The target was a PPC domain-containing protein from bacteria.

Target sequence: MKDFKKFKNFYILKISRGEKINETIANFCKKEAKKGGFFIGIGAVENATLAHYKVANKKYSEKKIRKPLELTNLTGNVCFSGKEIIVHSHATLADSNLKTIAGHLVEAKVSGACEIIFIPFNQKIEKVYDKITGLKLMKF

Starting nanobody, numbered sequentially rather than by an antibody scheme: EVQLQASGGGLVQAGGSLRLSCAASRSIERFDSSGWYRQAPGKQRELVASITRDGTIYYPDSVKGRFAISRDNAENTVYLQMNSLKPEDTAVYYCNTQILNTIVFWGQGTQVTVSS

Folding the sequences together gives this model.
Amino acid sequence: MKDFKKFKNFYILKISRGEKINETIANFCKKEAKKGGFFIGIGAVENATLAHYKVANKKYSEKKIRKPLELTNLTGNVCFSGKEIIVHSHATLADSNLKTIAGHLVEAKVSGACEIIFIPFNQKIEKVYDKITGLKLMKF
Amino acid sequence: EVQLQASGGGLVQAGGSLRLSCAASRSIERFDSSGWYRQAPGKQRELVASITRDGTIYYPDSVKGRFAISRDNAENTVYLQMNSLKPEDTAVYYCNTQILNTIVFWGQGTQVTVSS
């Protein structure tokens, strides 16, 4: 990713049409040697896959939505599990009738633009497997 | 949910080889990453190999050059080839996978015993 602007305490990222959201954020962190961070964004996407995870029985569901949608909210963080970068984000999407669907964002392709404020951490946060939830959770 | 079945453990003499298999109930192409771990009695579980969706592989120094992780998407299976085995490699070996960037599933362990 080459389309960003650095400010004193944050970055503005522009994810171009055709690029994948979580992948591009991960690549930005790798190329710019970021220790992770928090991000919020807006935009327009297509081919979005959303998921929901039931902690009680450790089952998940997914839904792929091919049509273009408004990305009315993207919220997420970038952390680490050892050397692996983990991008964890949730999205709220709206269709042409302004009906919404939301969930864990597996991935989406930018159909118009996606504009993100990225607030870097000054130290890495490790995510560690928690057997009660079955999830990698932040460890402090 | 993803079910993982680890197999291929056993008793082997030092210097020998074993191949572990981790068969998945779902397509492994969707896994963010897969890993092999081991746990000897009284010790913490430790990573011995990992492979990401894009094919990036990691080994700790203790096994680098001796162990090789691979996958076969058609068989939905992740492998660990273990060569030049040492008694210190004796442990229960587990495979796991990460999906949806945060969910982890574990397989049952398979015992590897390396005699001197």

Nothing here was measured; all structures and binding effects are computed predictions.

The first mutant, D32R/S33D, changed the binder's CDR1, where Asp32 grazed target Glu84 and Ser33 hydrogen-bonded to it. With this pair, predicted binding weakened greatly. No reliable pose emerged. Asp33 may have repelled Glu84, but the replacements were not separated.

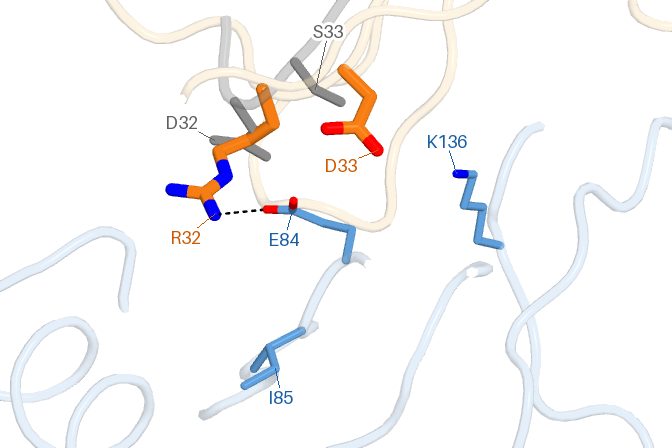
D32R/S33D near target Glu84, Ile85 and Lys136, with old side chains gray, new ones orange and target residues blue. These views use one predicted model apiece and draw its polar contacts as dashes; the description keeps to bonds found in a majority of the models.

L100K/I103F altered CDR3. Leu100 lay against target Ala51, Tyr60, Glu62 and Val106, its backbone hydrogen-bonded to His104, while Ile103 touched target Tyr53 and Leu135. Modelled binding under these replacements was impaired, and the pose was uncertain. Either burying a charge or crowding in a ring could have been responsible.

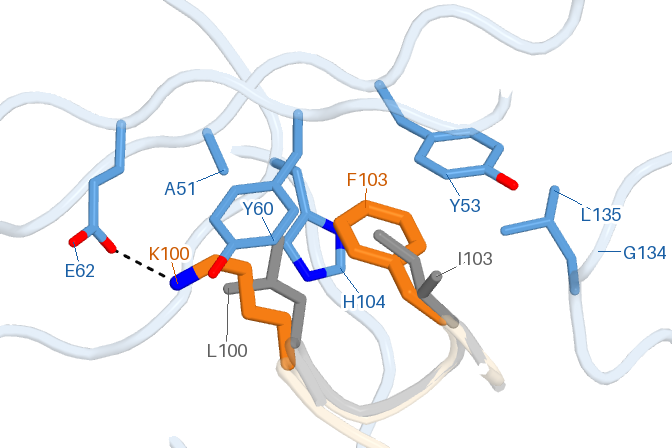
L100K/I103F among target Tyr53, Tyr60, Glu62 and Leu135.

S33R/F105R replaced the serine bonded to target Glu84 and the CDR3 phenylalanine resting on target Tyr60. The predicted consequence for complex formation was a loss. The binder could not be placed confidently, perhaps because long, charged arginines substituted poorly for a small hydroxyl or an aromatic ring.

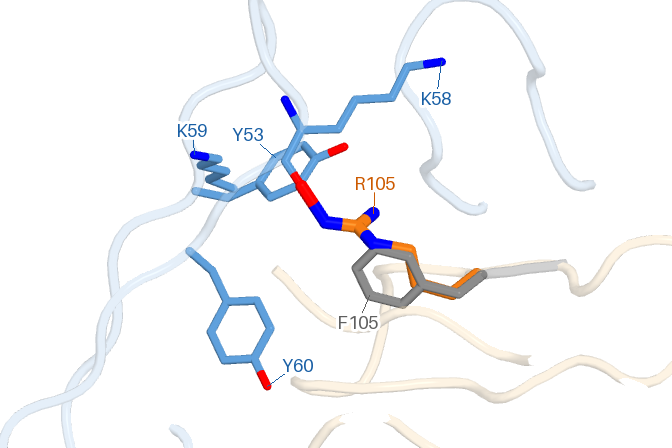
F105R beside target Tyr53, Lys58, Lys59 and Tyr60.

T52L/T102L changed CDR2 Thr52, which had no steady contact, and CDR3 Thr102, which hydrogen-bonded to the backbone of target Lys136. For this mutant, predicted affinity rose over the starting design, making it the best design so far. Leu52 reached target Glu84. Leu102 kept the backbone pairing and traded the hydroxyl's bond for packing against target His88 and Leu135, while binder Asn101 gained packing and a hydrogen bond with target His104. Added nonpolar contact probably helped, though neither leucine could be credited alone.

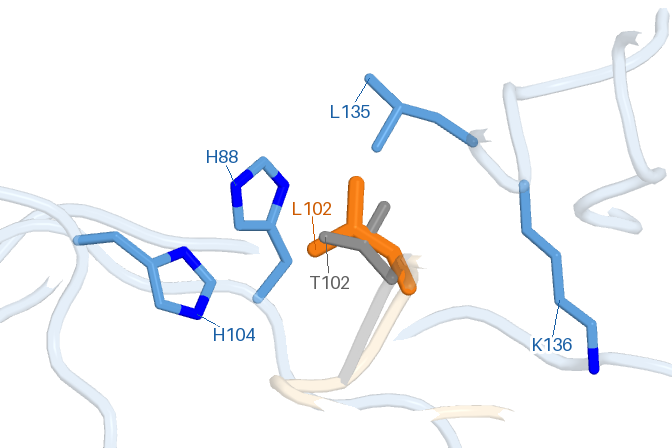
T102L with target His88, His104, Leu135 and Lys136.

Q98L replaced a CDR3 glutamine that hydrogen-bonded to target Glu84 and Lys136 and leaned on the latter. Put simply, the binder was expected to stick about as before, and Gln98 stayed. Leu98 kept only the Lys136 packing, and Asn101 let go of target His104. New packing by binder Ile99, Leu100 and Leu102 may have offset the lost bonds.

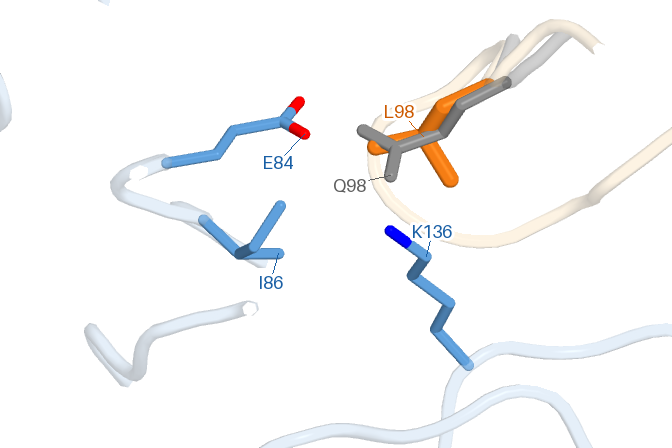
Q98L near target Glu84, Ile86 and Lys136.

L100I reshaped the leucine that now lay against target Tyr60 and Val106. With L100I, computed binding weakened. Ile100 touched target His104 and Val106 but lost Tyr60 and the backbone hydrogen bond. Binder Ser33, Leu52 and Gln98 lost their contacts with target Glu84, although Glu1, Arg26 and Arg30 gained others. Branching next to the backbone may have shifted the loop and tilted the binder.

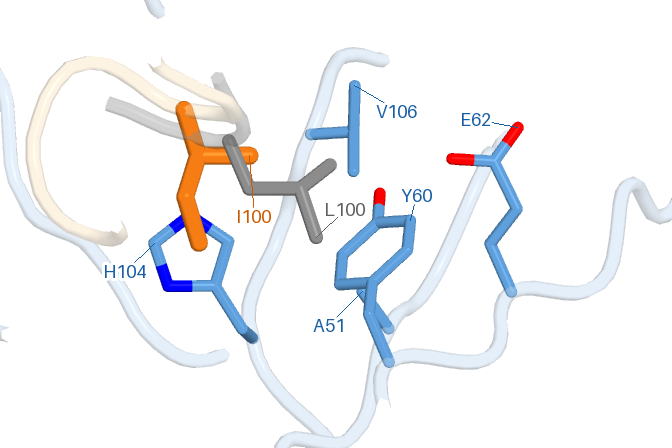
L100I among target Tyr60, His104 and Val106.

D32Y replaced the CDR1 aspartate that brushed target Glu84. Predicted binding under D32Y was impaired. Tyr32 hydrogen-bonded to the backbone of target Ile85, but CDR3 contacts rearranged, with Leu100 leaving target Val106. That disturbance possibly outweighed the new bond.

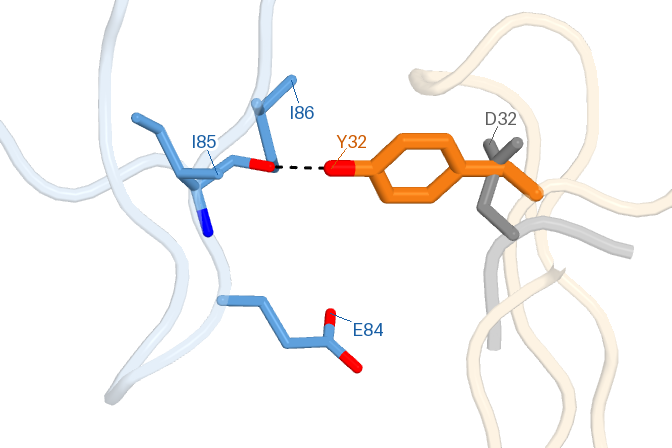
D32Y beside target Glu84, Ile85 and Ile86.

Y58F removed the hydroxyl from a CDR2 tyrosine lying against target Lys83. It made no appreciable difference to modelled complex formation and was not kept. Phe58 made the same contact, suggesting that the hydroxyl contributed little.

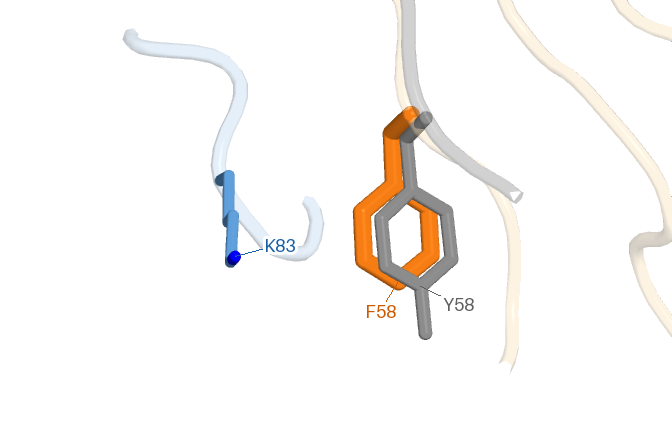
Y58F next to target Lys83.

L100F put a ring in place of the leucine touching target Tyr60 and Val106. For this mutant, predicted affinity stayed level with the best design so far, which was retained. Phe100 additionally reached target Ala51 and Glu62, but binder Asn101 lost target His104, so the changes may have cancelled.

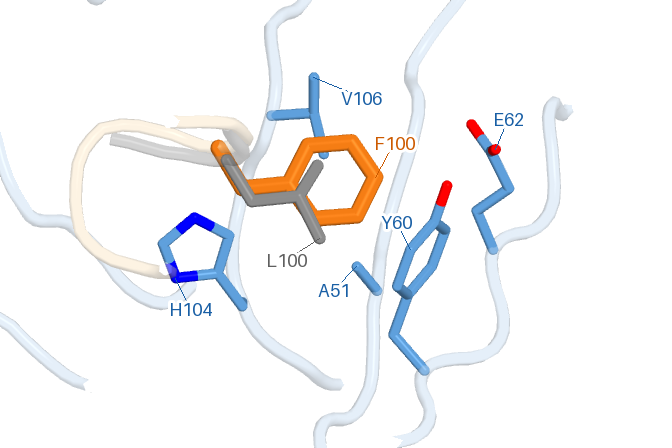
L100F among target Ala51, Tyr60, Glu62 and Val106.

R26V replaced a CDR1 arginine hydrogen-bonded to target Tyr60. In short, the binder was predicted to hold about as tightly, and Arg26 stayed. Val26 made no lasting contact, so the bond was probably dispensable.

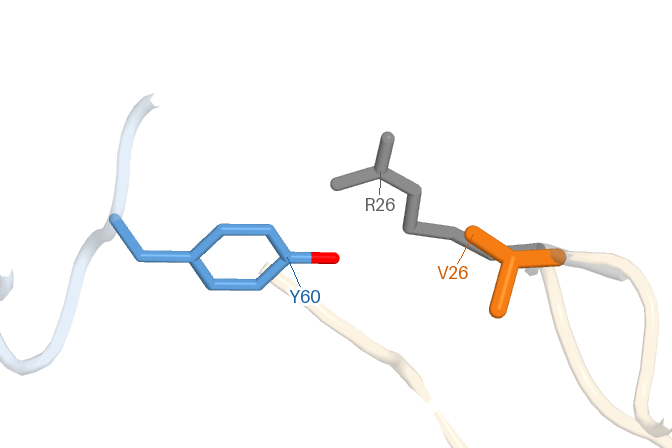
R26V near target Tyr60.

L100F/L102I changed two CDR3 leucines, the first against target Tyr60 and Val106, the second against target His88 and Leu135. With both replacements, computed binding held steady, and neither was adopted. Phe100 again spread onto target Ala51 and Glu62, while Ile102 kept the leucine's contacts and added target His104. Both sites apparently tolerated these hydrophobic alternatives without profiting from the extra contact.

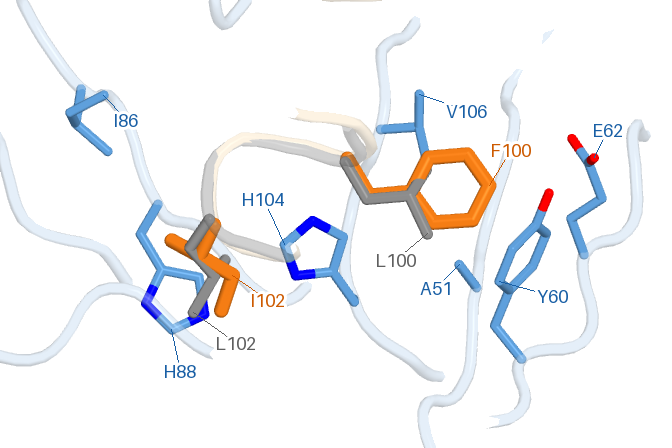
L100F/L102I with target Tyr60, His88, His104 and Val106.

R26H/S33I replaced the CDR1 residues hydrogen-bonded to target Tyr60 and Glu84, respectively. Modelled binding under this pair was impaired, leaving no dependable pose. Since position 26 had tolerated valine, suspicion fell on the bulkier, nonpolar Ile33, although it was not tested alone.

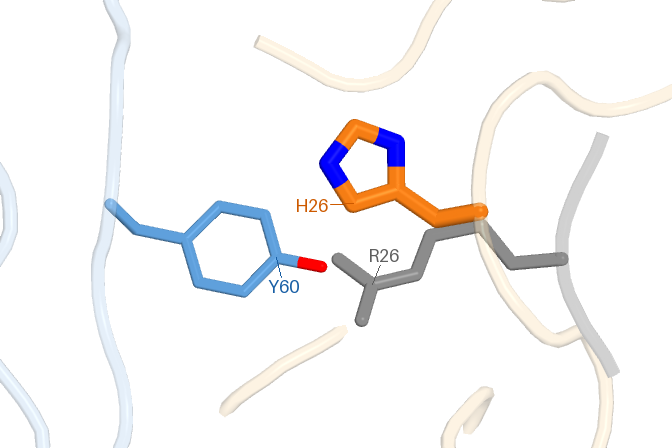
R26H near target Tyr60.

F105Y added a hydroxyl to the CDR3 ring resting on target Tyr60. The predicted consequence for complex formation was a gain, and this mutant became the best design so far. Tyr105 preserved the packing and hydrogen-bonded to the backbone of target Lys58. The ring likely held the hydroxyl ready for that bond at little structural cost.

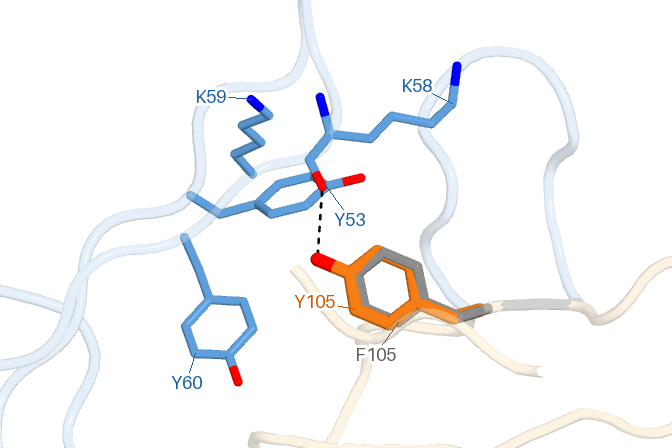
F105Y beside target Tyr53, Lys58, Lys59 and Tyr60.

L100F was then made alongside Tyr105, with Leu100 still touching target Tyr60 and Val106. For this mutant, expected affinity stayed level, and the leucine remained. As before, Phe100 added target Ala51 and Glu62 while binder Asn101 lost target His104, seemingly an even trade.

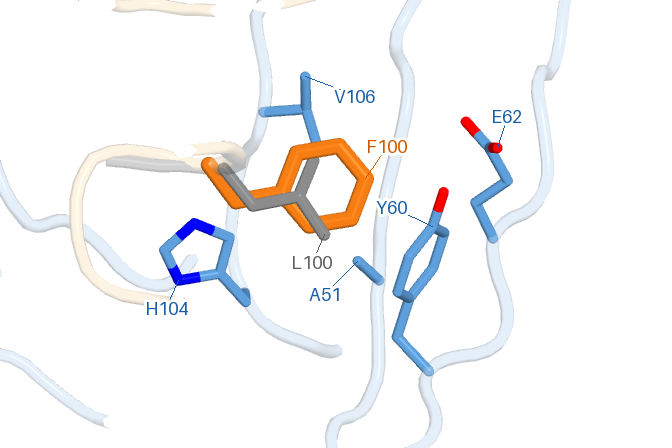
L100F among target Ala51, Tyr60, Glu62 and His104.

Y105G removed the side chain that lay on target Tyr60 and bonded to the Lys58 backbone. Put simply, the binder was predicted to stick far less tightly. No trustworthy pose was found. Glycine could supply neither side-chain interaction and probably loosened the loop as well.

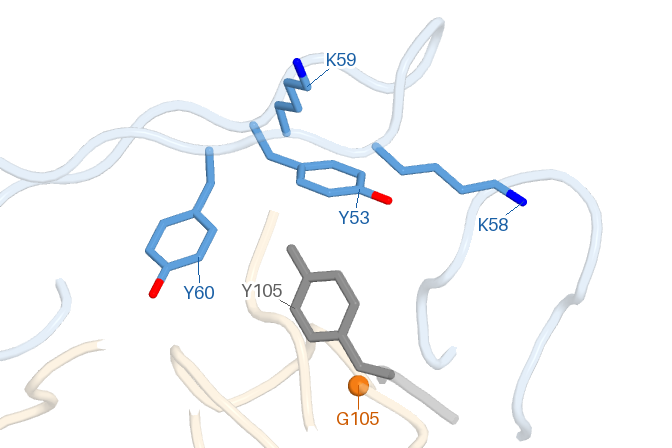
Y105G beside target Tyr53, Lys58 and Tyr60.

L100R/Y105F changed the leucine against target Tyr60 and Val106 and the tyrosine bonded to target Lys58. With this pair, predicted binding weakened sharply, and the binder's placement became uncertain. The earlier T52L/T102L design differed from this mutant only at position 100 and had a defined pose. That implicated Arg100, presumably as a charge in a largely nonpolar site.

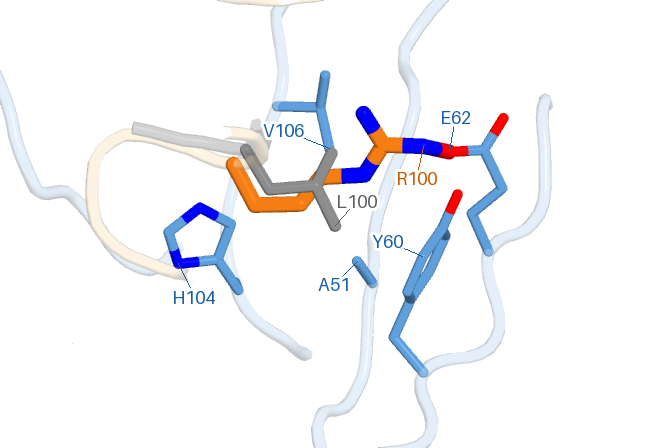
L100R among target Ala51, Tyr60, Glu62 and Val106.

Q98F replaced the glutamine hydrogen-bonded to target Glu84 and Lys136. Modelled binding under Q98F was improved, and the replacement was kept. Phe98 lay against target Glu84, Ile86 and Lys136. Binder Asn101 gained packing with target Ile86, as did Leu102 with target His104. In exchange, Asn101 lost its hydrogen bonds to target Val87 and His104, and binder Tyr58 left target Lys83. The ring plausibly filled space toward Ile86 that neither glutamine nor leucine had reached.

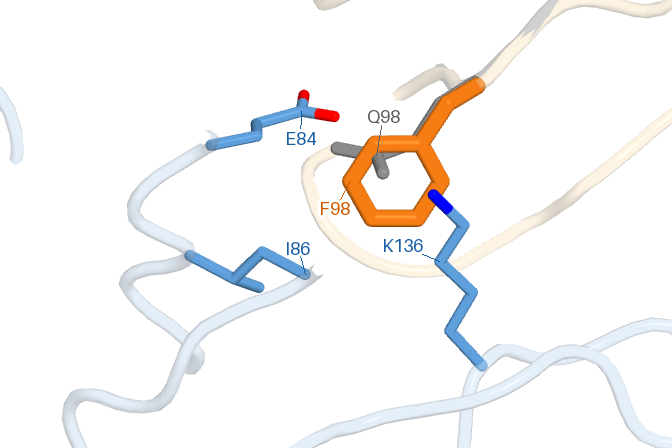
Q98F near target Glu84, Ile86 and Lys136.

The best design overall was T52L/Q98F/T102L/F105Y. It was predicted to bind far better than the start, with moderate confidence in its modelled interface.

Final sequence: EVQLQASGGGLVQAGGSLRLSCAASRSIERFDSSGWYRQAPGKQRELVASILRDGTIYYPDSVKGRFAISRDNAENTVYLQMNSLKPEDTAVYYCNTFILNLIVYWGQGTQVTVSS

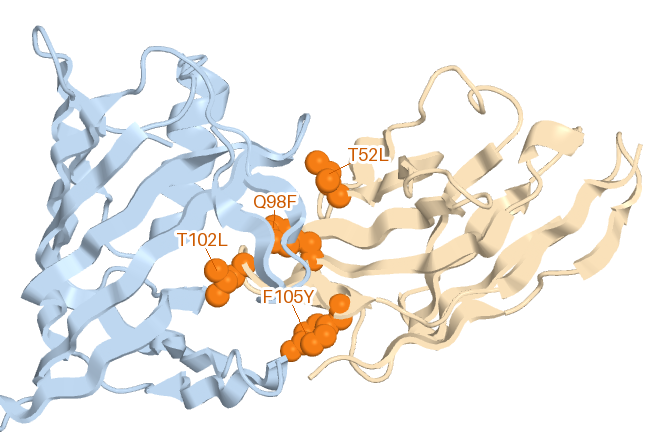
The whole final complex, with the target pale blue, the binder pale orange and side chains that differ from the start as orange spheres.

The predictions favored an interface carried by a largely hydrophobic CDR3, with the backbones of binder residues 102 and 104 paired to target Lys136 and Gly134. They preferred phenylalanine at 98, reaching target Ile86, and tyrosine at 105, combining contact on target Tyr60 with a bond to the Lys58 backbone. Position 100 suited leucine or phenylalanine against target Tyr60 and Val106. Position 102 suited leucine or isoleucine against target His88 and Leu135, although its gain was seen only together with Leu52. Binder Ile103, Val104 and Trp106 completed the packing over target Tyr53, Leu135 and Tyr129. In CDR1, the best models kept a small, polar Ser33 facing target Glu84 and a salt bridge from Arg30 to target Glu62.

The predictions disfavored positive charge or isoleucine at binder position 100, glycine at 105 and tyrosine at 32. Every mutant that replaced Ser33 also fared worse, though each carried a second replacement. R26V and Y58F changed little, and extra contacts alone did not ensure better predicted binding.